The target is bacterial holo-[acyl-carrier-protein] synthase: MQTAHIGTDIIEISRIRKAIKAHSQRILNKIFTKREQEYCLSLTNPYPSFAARFAAKEAVAKALGTGIGKVVRWKDIEILKSSKHPEVYLPERVYKELGISKVLLSISHSREYATAVAVTLI

The starting design is a 66-residue helical minibinder: MSAEERAAIKAKAAVVKDLLRQAIADKKLSKRETRAVGEHLEAAIEFGHMERLKNLESLLQETLKQ

Predicted complex (target, then binder):
């Protein structure tokens, strides 16, 4: 009955680190919400967590079928840590406009890469 | 990590690998998606991320239902 759509992304952690160091607060404010920034910057090494959230936003946008753009923007997709796992937050308009019932997400990283896998259910 | 924890990771990884093989055989994943999911799985195994393996298991199970 339900149709599942998958989105994936992989990003080099070093590319995120270099972008943040080069553009500092400007890149952070463009891509990440304040809550995301506060969490990541509380960590001893924030860059894997920033990279994972970047990859997660890309993966979710792909699974939605829109990509990141005018319909779904970077900060429309918010990845917050709960006690057990990351949770995805989207505006209600995205659920209604795209007919999405549920979004599932997994994020992870190795030494060099952050990865994300997202599934949307219609 | 204890021996019990390593065994649990290994067992869950085997389940996820089987689901991935099924998703590939059923043509539920593109070539690009297959590689990305595979790398995600290997990272979860390497670092003992049981929660990530369980999440990936759930995602693949949902993918196979379509």

The site is mostly β-strand, with nonpolar target residues such as Ile6, Leu104 and Val117 alongside polar ones such as Ser106, Ser108 and His109. Every structure and outcome here comes from prediction, not from the bench. The starting design has no reliably modelled pose, and it is the first to serve as the best design so far.

## Round 1: Glu33Ile

Once Glu33Ile is introduced, the predicted interaction weakens. This replaces an acid in the binder's second helix with a branched hydrophobe. Neither version docks convincingly, so there are no contacts to explain the drop.

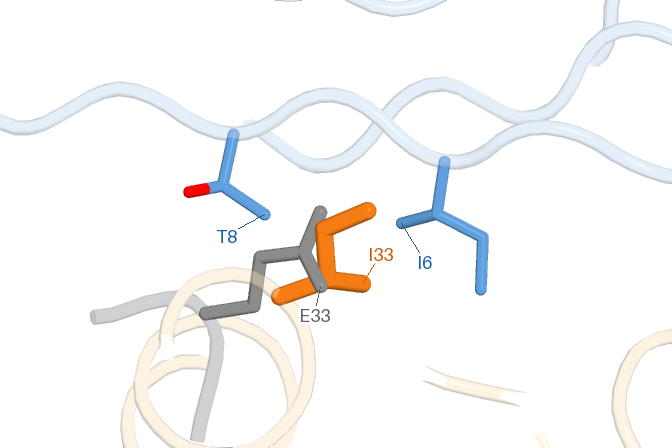
Glu33Ile near target Ile6 and Thr8, with the old side chain gray, the new one orange and target residues blue. Here and below, any dashes link polar atoms that lie close in one sampled model; the text follows the consensus of the predictions, so the two can differ.

## Round 2: His49Asp

His49Asp decreases modelled binding. It puts a negative charge in the loop between the binder's second and third helices, but with the pose still uncertain, the cause is unclear.

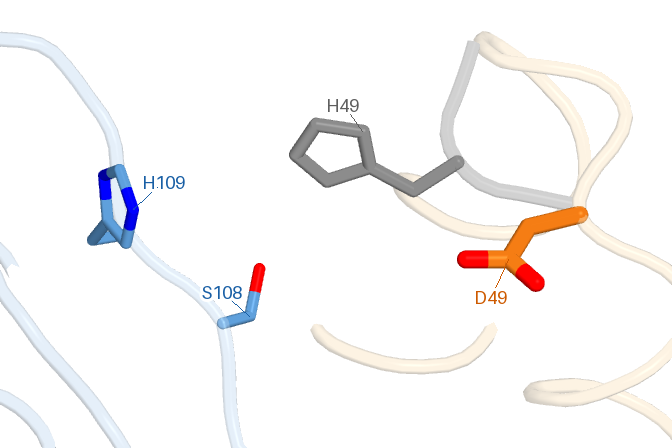
His49Asp near target Ser108 and His109.

## Round 3: Ala23Val + Leu29Phe + Arg32Lys + Val37Asn

When Ala23Val + Leu29Phe + Arg32Lys + Val37Asn goes in, predicted binding is weakened. The replacements span the binder's first two helices and the loop between them. No dependable pose emerges, and none can be singled out. The starting design stays.

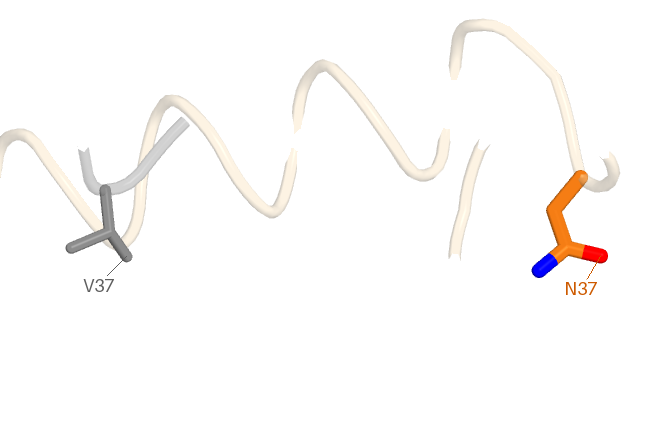
Val37Asn, with the old binder laid onto the new pose and no target residue close enough to draw.

## Round 4: Arg32Lys + Glu39Gln + Phe47Trp + Thr63Leu

Taken together, Arg32Lys + Glu39Gln + Phe47Trp + Thr63Leu appears to favor binding in the model, and all four are kept.

There is now a pose to read. Binder Trp47, at the end of the second helix, hydrogen-bonds to the backbone of target His109 and packs against target Ser110. Its indole has an NH donor that phenylalanine lacks, which plausibly helps fix the orientation. Binder Gln39 rests on target Ile10, binder Leu63 grazes target Ala4 and Ile6, and binder Lys32 makes no lasting contact. The credit belongs to the set.

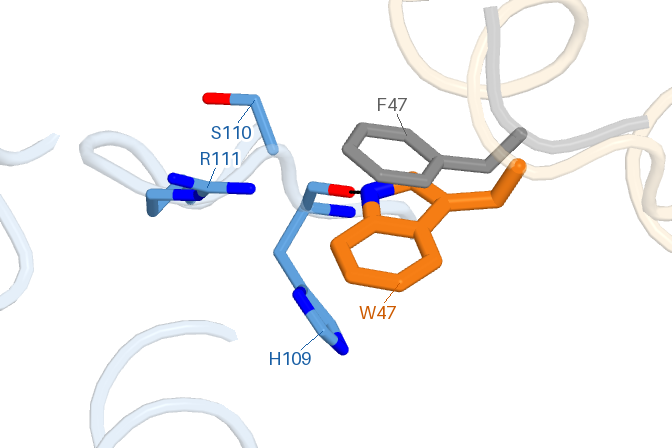
Phe47Trp with target His109, Ser110 and Arg111.

## Round 5: Val37Asn

The Val37Asn variant is predicted to associate far less readily than the best design so far. Binder Val37, in the second helix, packs against target Val117, and with asparagine the pose becomes unreliable. An amide against a hydrocarbon surface probably gives up water without finding hydrogen-bond partners.

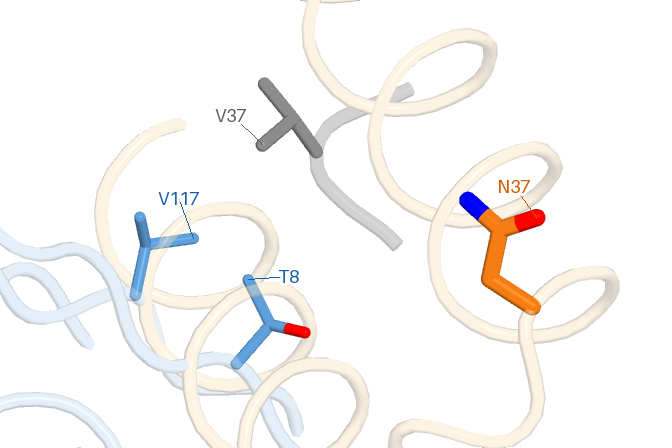
Val37Asn laid onto the earlier design's pose, with target Thr8 and Val117.

## Round 6: Trp47Leu + Asn55Thr + Leu59Val + Glu62Phe

Swapped in, Trp47Leu + Asn55Thr + Leu59Val + Glu62Phe impairs predicted binding, and the docking is no longer trustworthy.

Leucine cannot make binder Trp47's hydrogen bond. In the third helix, binder Leu59 had covered target Leu104, Leu105, Val117, Ala118 and Val119, a patch the shorter valine may struggle to fill. Binder Glu62 had leaned on target Leu104, while binder Asn55 only brushed the target. Any of the four could contribute.

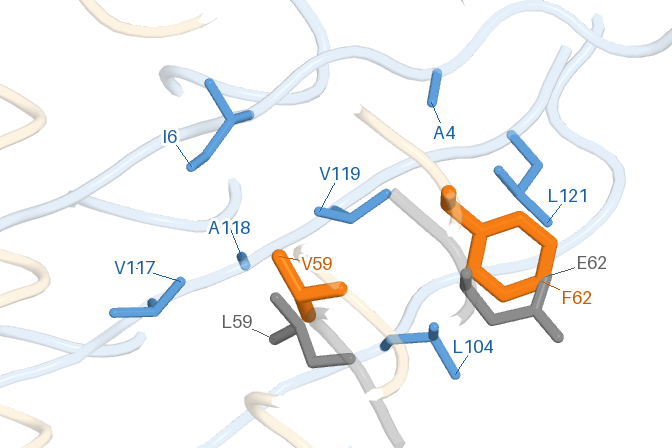
Leu59Val and Glu62Phe with target residues including Leu104, Val117, Val119 and Leu121.

## Round 7: Leu29Tyr + Glu33Ile

With Leu29Tyr + Glu33Ile, the predicted interaction strengthens greatly, and both are carried forward.

Binder Tyr29, in the first loop, packs on target Ile6 as the leucine did. Binder Ile33 keeps the glutamate's contact with target Ile6 but loses Thr8. Removing a charge from beside a nonpolar residue is a plausible benefit. Elsewhere, the backbone of binder Ala44 gains a hydrogen bond to target Ser108, and binder Gln66 gains one to target Thr3. Glu33Ile fared worse alone in round 1, so either it needs the new background or the tyrosine drives the gain.

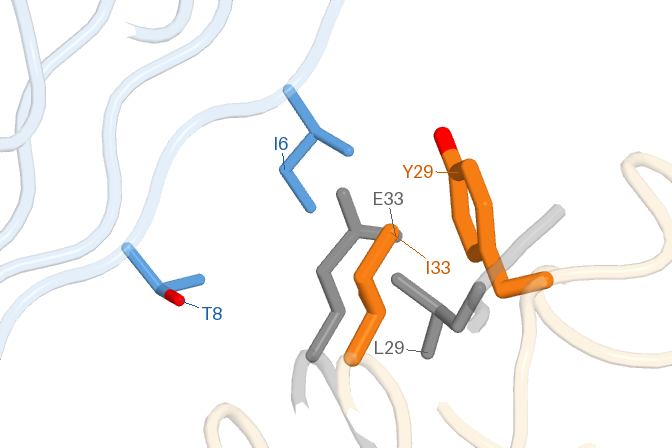
Glu33Ile and Leu29Tyr with target Ile6 and Thr8.

## Round 8: Ala43Pro + Glu46Tyr + Trp47Tyr + Glu62Phe

According to the model, Ala43Pro + Glu46Tyr + Trp47Tyr + Glu62Phe sharply decreases binding, leaving no credible pose.

Binder Ala43 and Glu46 had only skimmed the area around target Ser110, but proline is likely to distort their helix. Tyrosine at binder position 47 puts its donor in a different place from tryptophan's and may miss the target His109 backbone. Binder Glu62, which lay against target Leu104 and Leu121, changes too, so the blame cannot be divided.

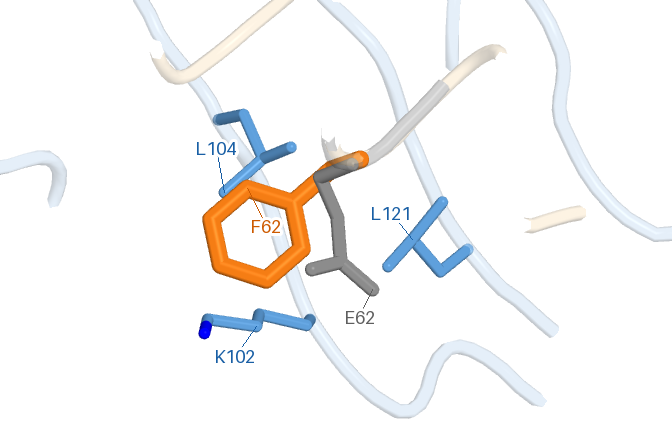
Glu62Phe laid onto the earlier design's pose, with target Lys102, Leu104 and Leu121.

## Round 9: Ala43Asn + Glu46Gln + Glu51Asp + Leu59Met

When Ala43Asn + Glu46Gln + Glu51Asp + Leu59Met enters the best design so far, predicted binding is much weakened.

Binder Met59 keeps target Leu104, Leu105 and Val117 but trades Val119 for Ser106. Binder Asn43 just reaches target Thr115, while binder Gln46 and Asp51 lose their predecessors' faint contacts. Both hydrogen bonds gained in round 7 disappear, as does binder Glu62's packing on target Leu121. The replacements look mild, but together they seem to unseat the helices.

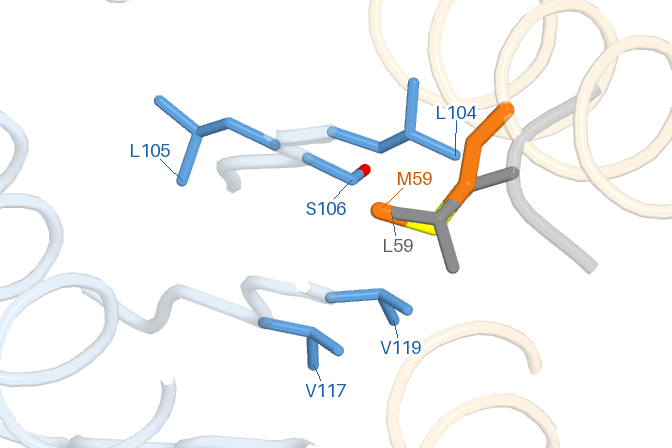
Leu59Met with target Leu104, Leu105, Ser106, Val117 and Val119.

## Round 10: Val37Asn

Taken on its own, Val37Asn again appears to strongly disfavor binding in the model. Binder Val37 still packs on target Val117 in this background, and the pose again dissolves with asparagine. Besides being polar, asparagine is a poor helix former, which may add to the cost.

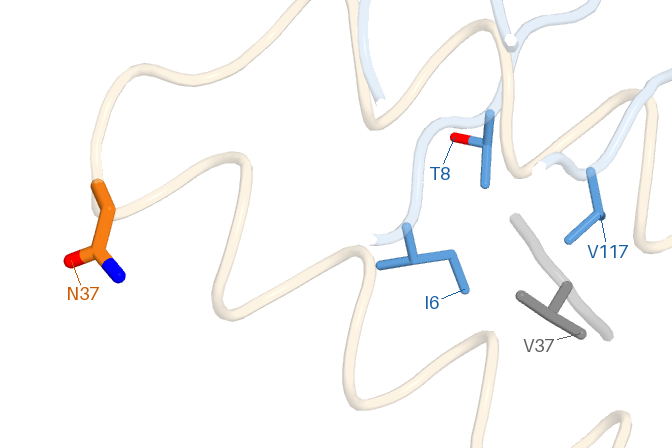
Val37Asn laid onto the earlier design's pose, with target Ile6, Thr8 and Val117.

## Round 11: Lys27Gly

The Lys27Gly variant is expected to associate far less readily, and it has no settled pose. Binder Lys27 has no persistent target contact, so contacts do not explain this. Glycine may loosen the loop that positions binder Tyr29.

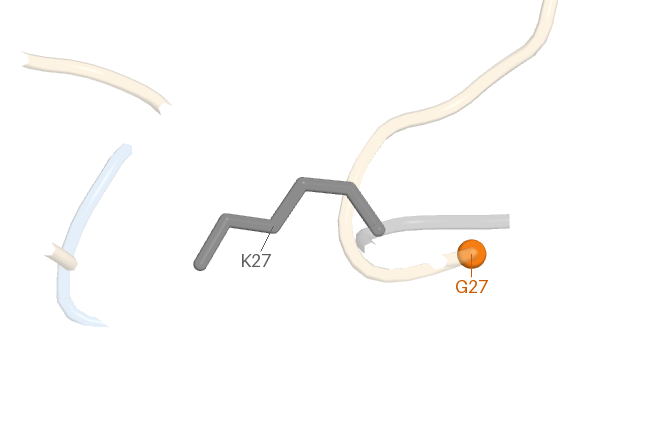
Lys27Gly laid onto the earlier design's pose, with no target residue close enough to draw.

## Round 12: Arg52Gly

Swapped into the best design so far, Arg52Gly boosts predicted binding and is kept.

Binder Arg52, in the third helix, had hydrogen-bonded to target Ser108 and His109, whereas glycine only grazes target Ser106, Ile107 and Ser108. The pose shifts: binder Tyr29 moves from target Ile6 to Gln2 and Ala4, and binder Lys32 settles on target Ile6. Binder Ala36 and His40 lose their packing on target Thr8 and Ser108, respectively. Despite its hydrogen bonds, the bulky arginine may have been blocking a better fit.

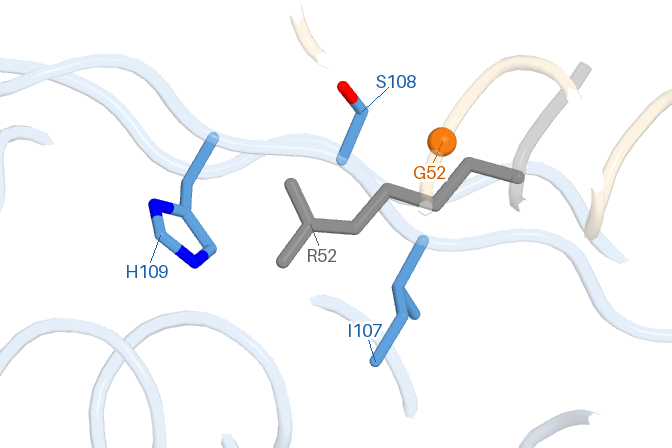
Arg52Gly with target Ile107, Ser108 and His109.

## Round 13: Tyr29Leu + Ala36Trp + His49Gln + Leu63Ile

Once Tyr29Leu + Ala36Trp + His49Gln + Leu63Ile is introduced, the modelled interaction weakens considerably.

Binder Gln49 still touches target His109 but lacks the histidine's hydrogen bonds to target Ser108 and the His109 backbone. Binder Leu29 hardly reaches target Thr3, where tyrosine had covered Gln2 and Ala4. Binder Trp36 and Ile63 add contacts with target Thr8 and Thr3, respectively, while binder Ile33 leaves target Ala4 and binder Glu62 leaves target Lys102. The lost hydrogen bonds are one suspect among several.

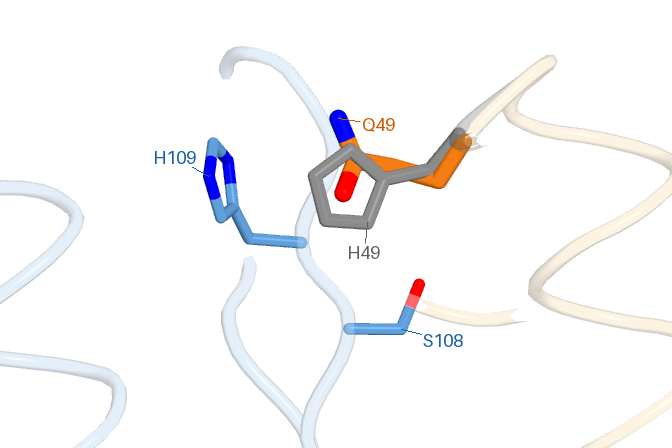
His49Gln with target Ser108 and His109.

## Round 14: Arg6Lys

Arg6Lys leaves predicted binding about the same and is not adopted. It preserves the charge in the binder's first helix, and neither side chain holds a target contact. Binder Trp47 picks up target Ile10, with no evident benefit.

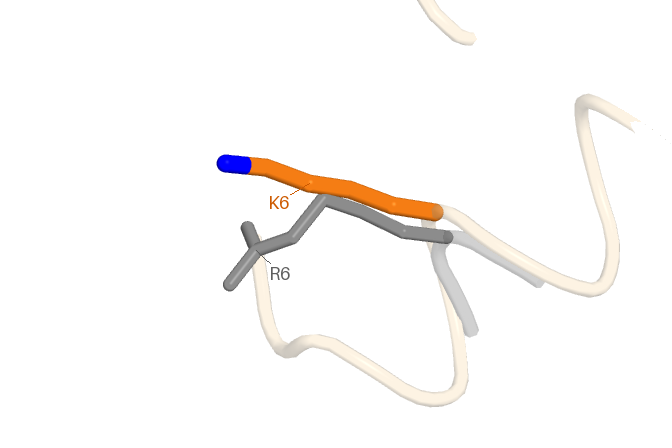
Arg6Lys, with no target residue close enough to draw.

## Round 15: His49Asp

When His49Asp goes into the best design so far, predicted binding is improved, and the replacement stays.

Binder Asp49 retains the hydrogen bonds to target Ser108 and the His109 backbone, giving up only the packing on His109. Binder Leu56 and Leu59 gain contact with target Ser106. A compact carboxylate accepts hydrogen bonds well from hydroxyls and backbone NH groups, and it may let the third helix sit closer. The same replacement fared worse in round 2, perhaps because no stable pose lined up those partners.

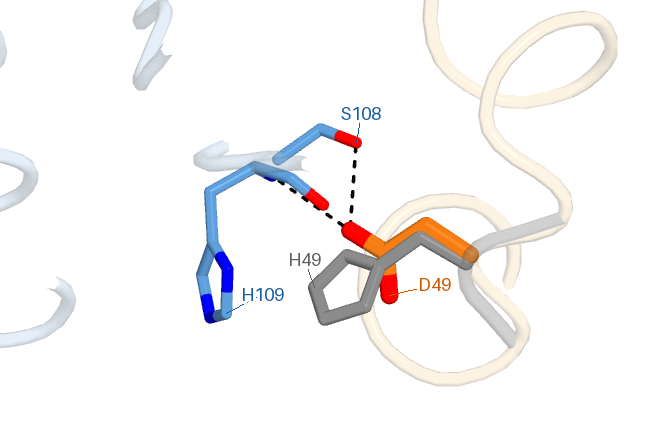
His49Asp with target Ser108 and His109.

## Round 16: Asn55Ile

Taken on its own, Asn55Ile appears roughly neutral for predicted binding and is not kept. Binder Asn55, in the third helix, packs on target Pro86 and Ser106 and hydrogen-bonds to the target Ile107 backbone. Isoleucine loses that bond but adds packing on target His85, apparently an even trade.

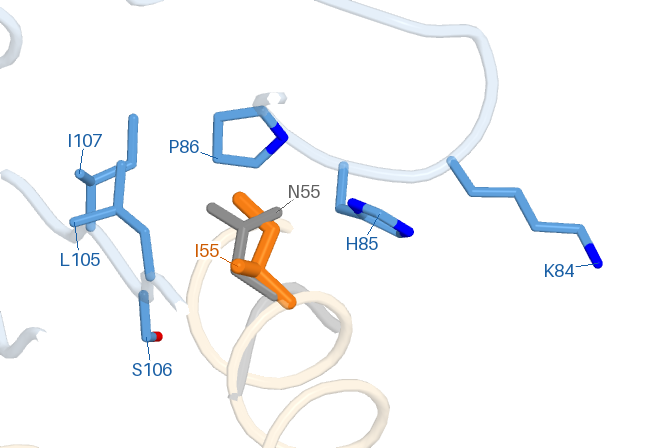
Asn55Ile with target residues including His85, Pro86, Ser106 and Ile107.

## The resulting design

The best design overall comes from round 15 and carries Leu29Tyr + Arg32Lys + Glu33Ile + Glu39Gln + Phe47Trp + His49Asp + Arg52Gly + Thr63Leu. It has a confidently modelled interface and is predicted to bind far better than the start.

Its sequence is: MSAEERAAIKAKAAVVKDLLRQAIADKKYSKKITRAVGQHLEAAIEWGDMEGLKNLESLLQELLKQ

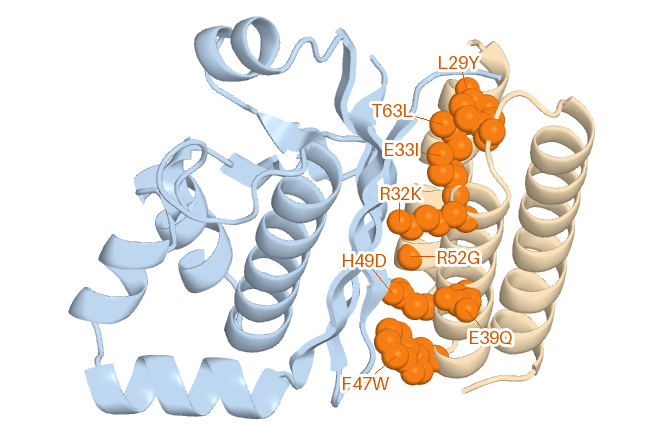
The final complex, with the target pale blue, the binder pale orange and side chains that differ from the start as orange spheres.

## What this target wants

Around target Ser106 through Ser110, the predictions favor well-placed hydrogen bonding. Binder His40 bonds to target Ser106, and a compact acceptor, binder Asp49, meets target Ser108 and the His109 backbone. Nearby, a large aromatic, binder Trp47, spreads over target Ile10, Tyr113 and Thr115, although it was never tested alone. Binder position 52 does better as glycine than arginine, and position 55 accepts asparagine or isoleucine.

On the neighboring surface, the predictions favor mostly nonpolar packing: binder Tyr29 and Ile33 over target Ala4, with Ile33 also on Ile6, and binder Leu59 and Leu63 on target Leu104. At the edge, binder Glu62 forms a salt bridge with target Lys102.

The clearest things to avoid are asparagine at binder position 37 and glycine at 27, each very costly alone in the predictions. Replacing binder Trp47, Leu59 or Glu62 also accompanied losses, but only in combinations.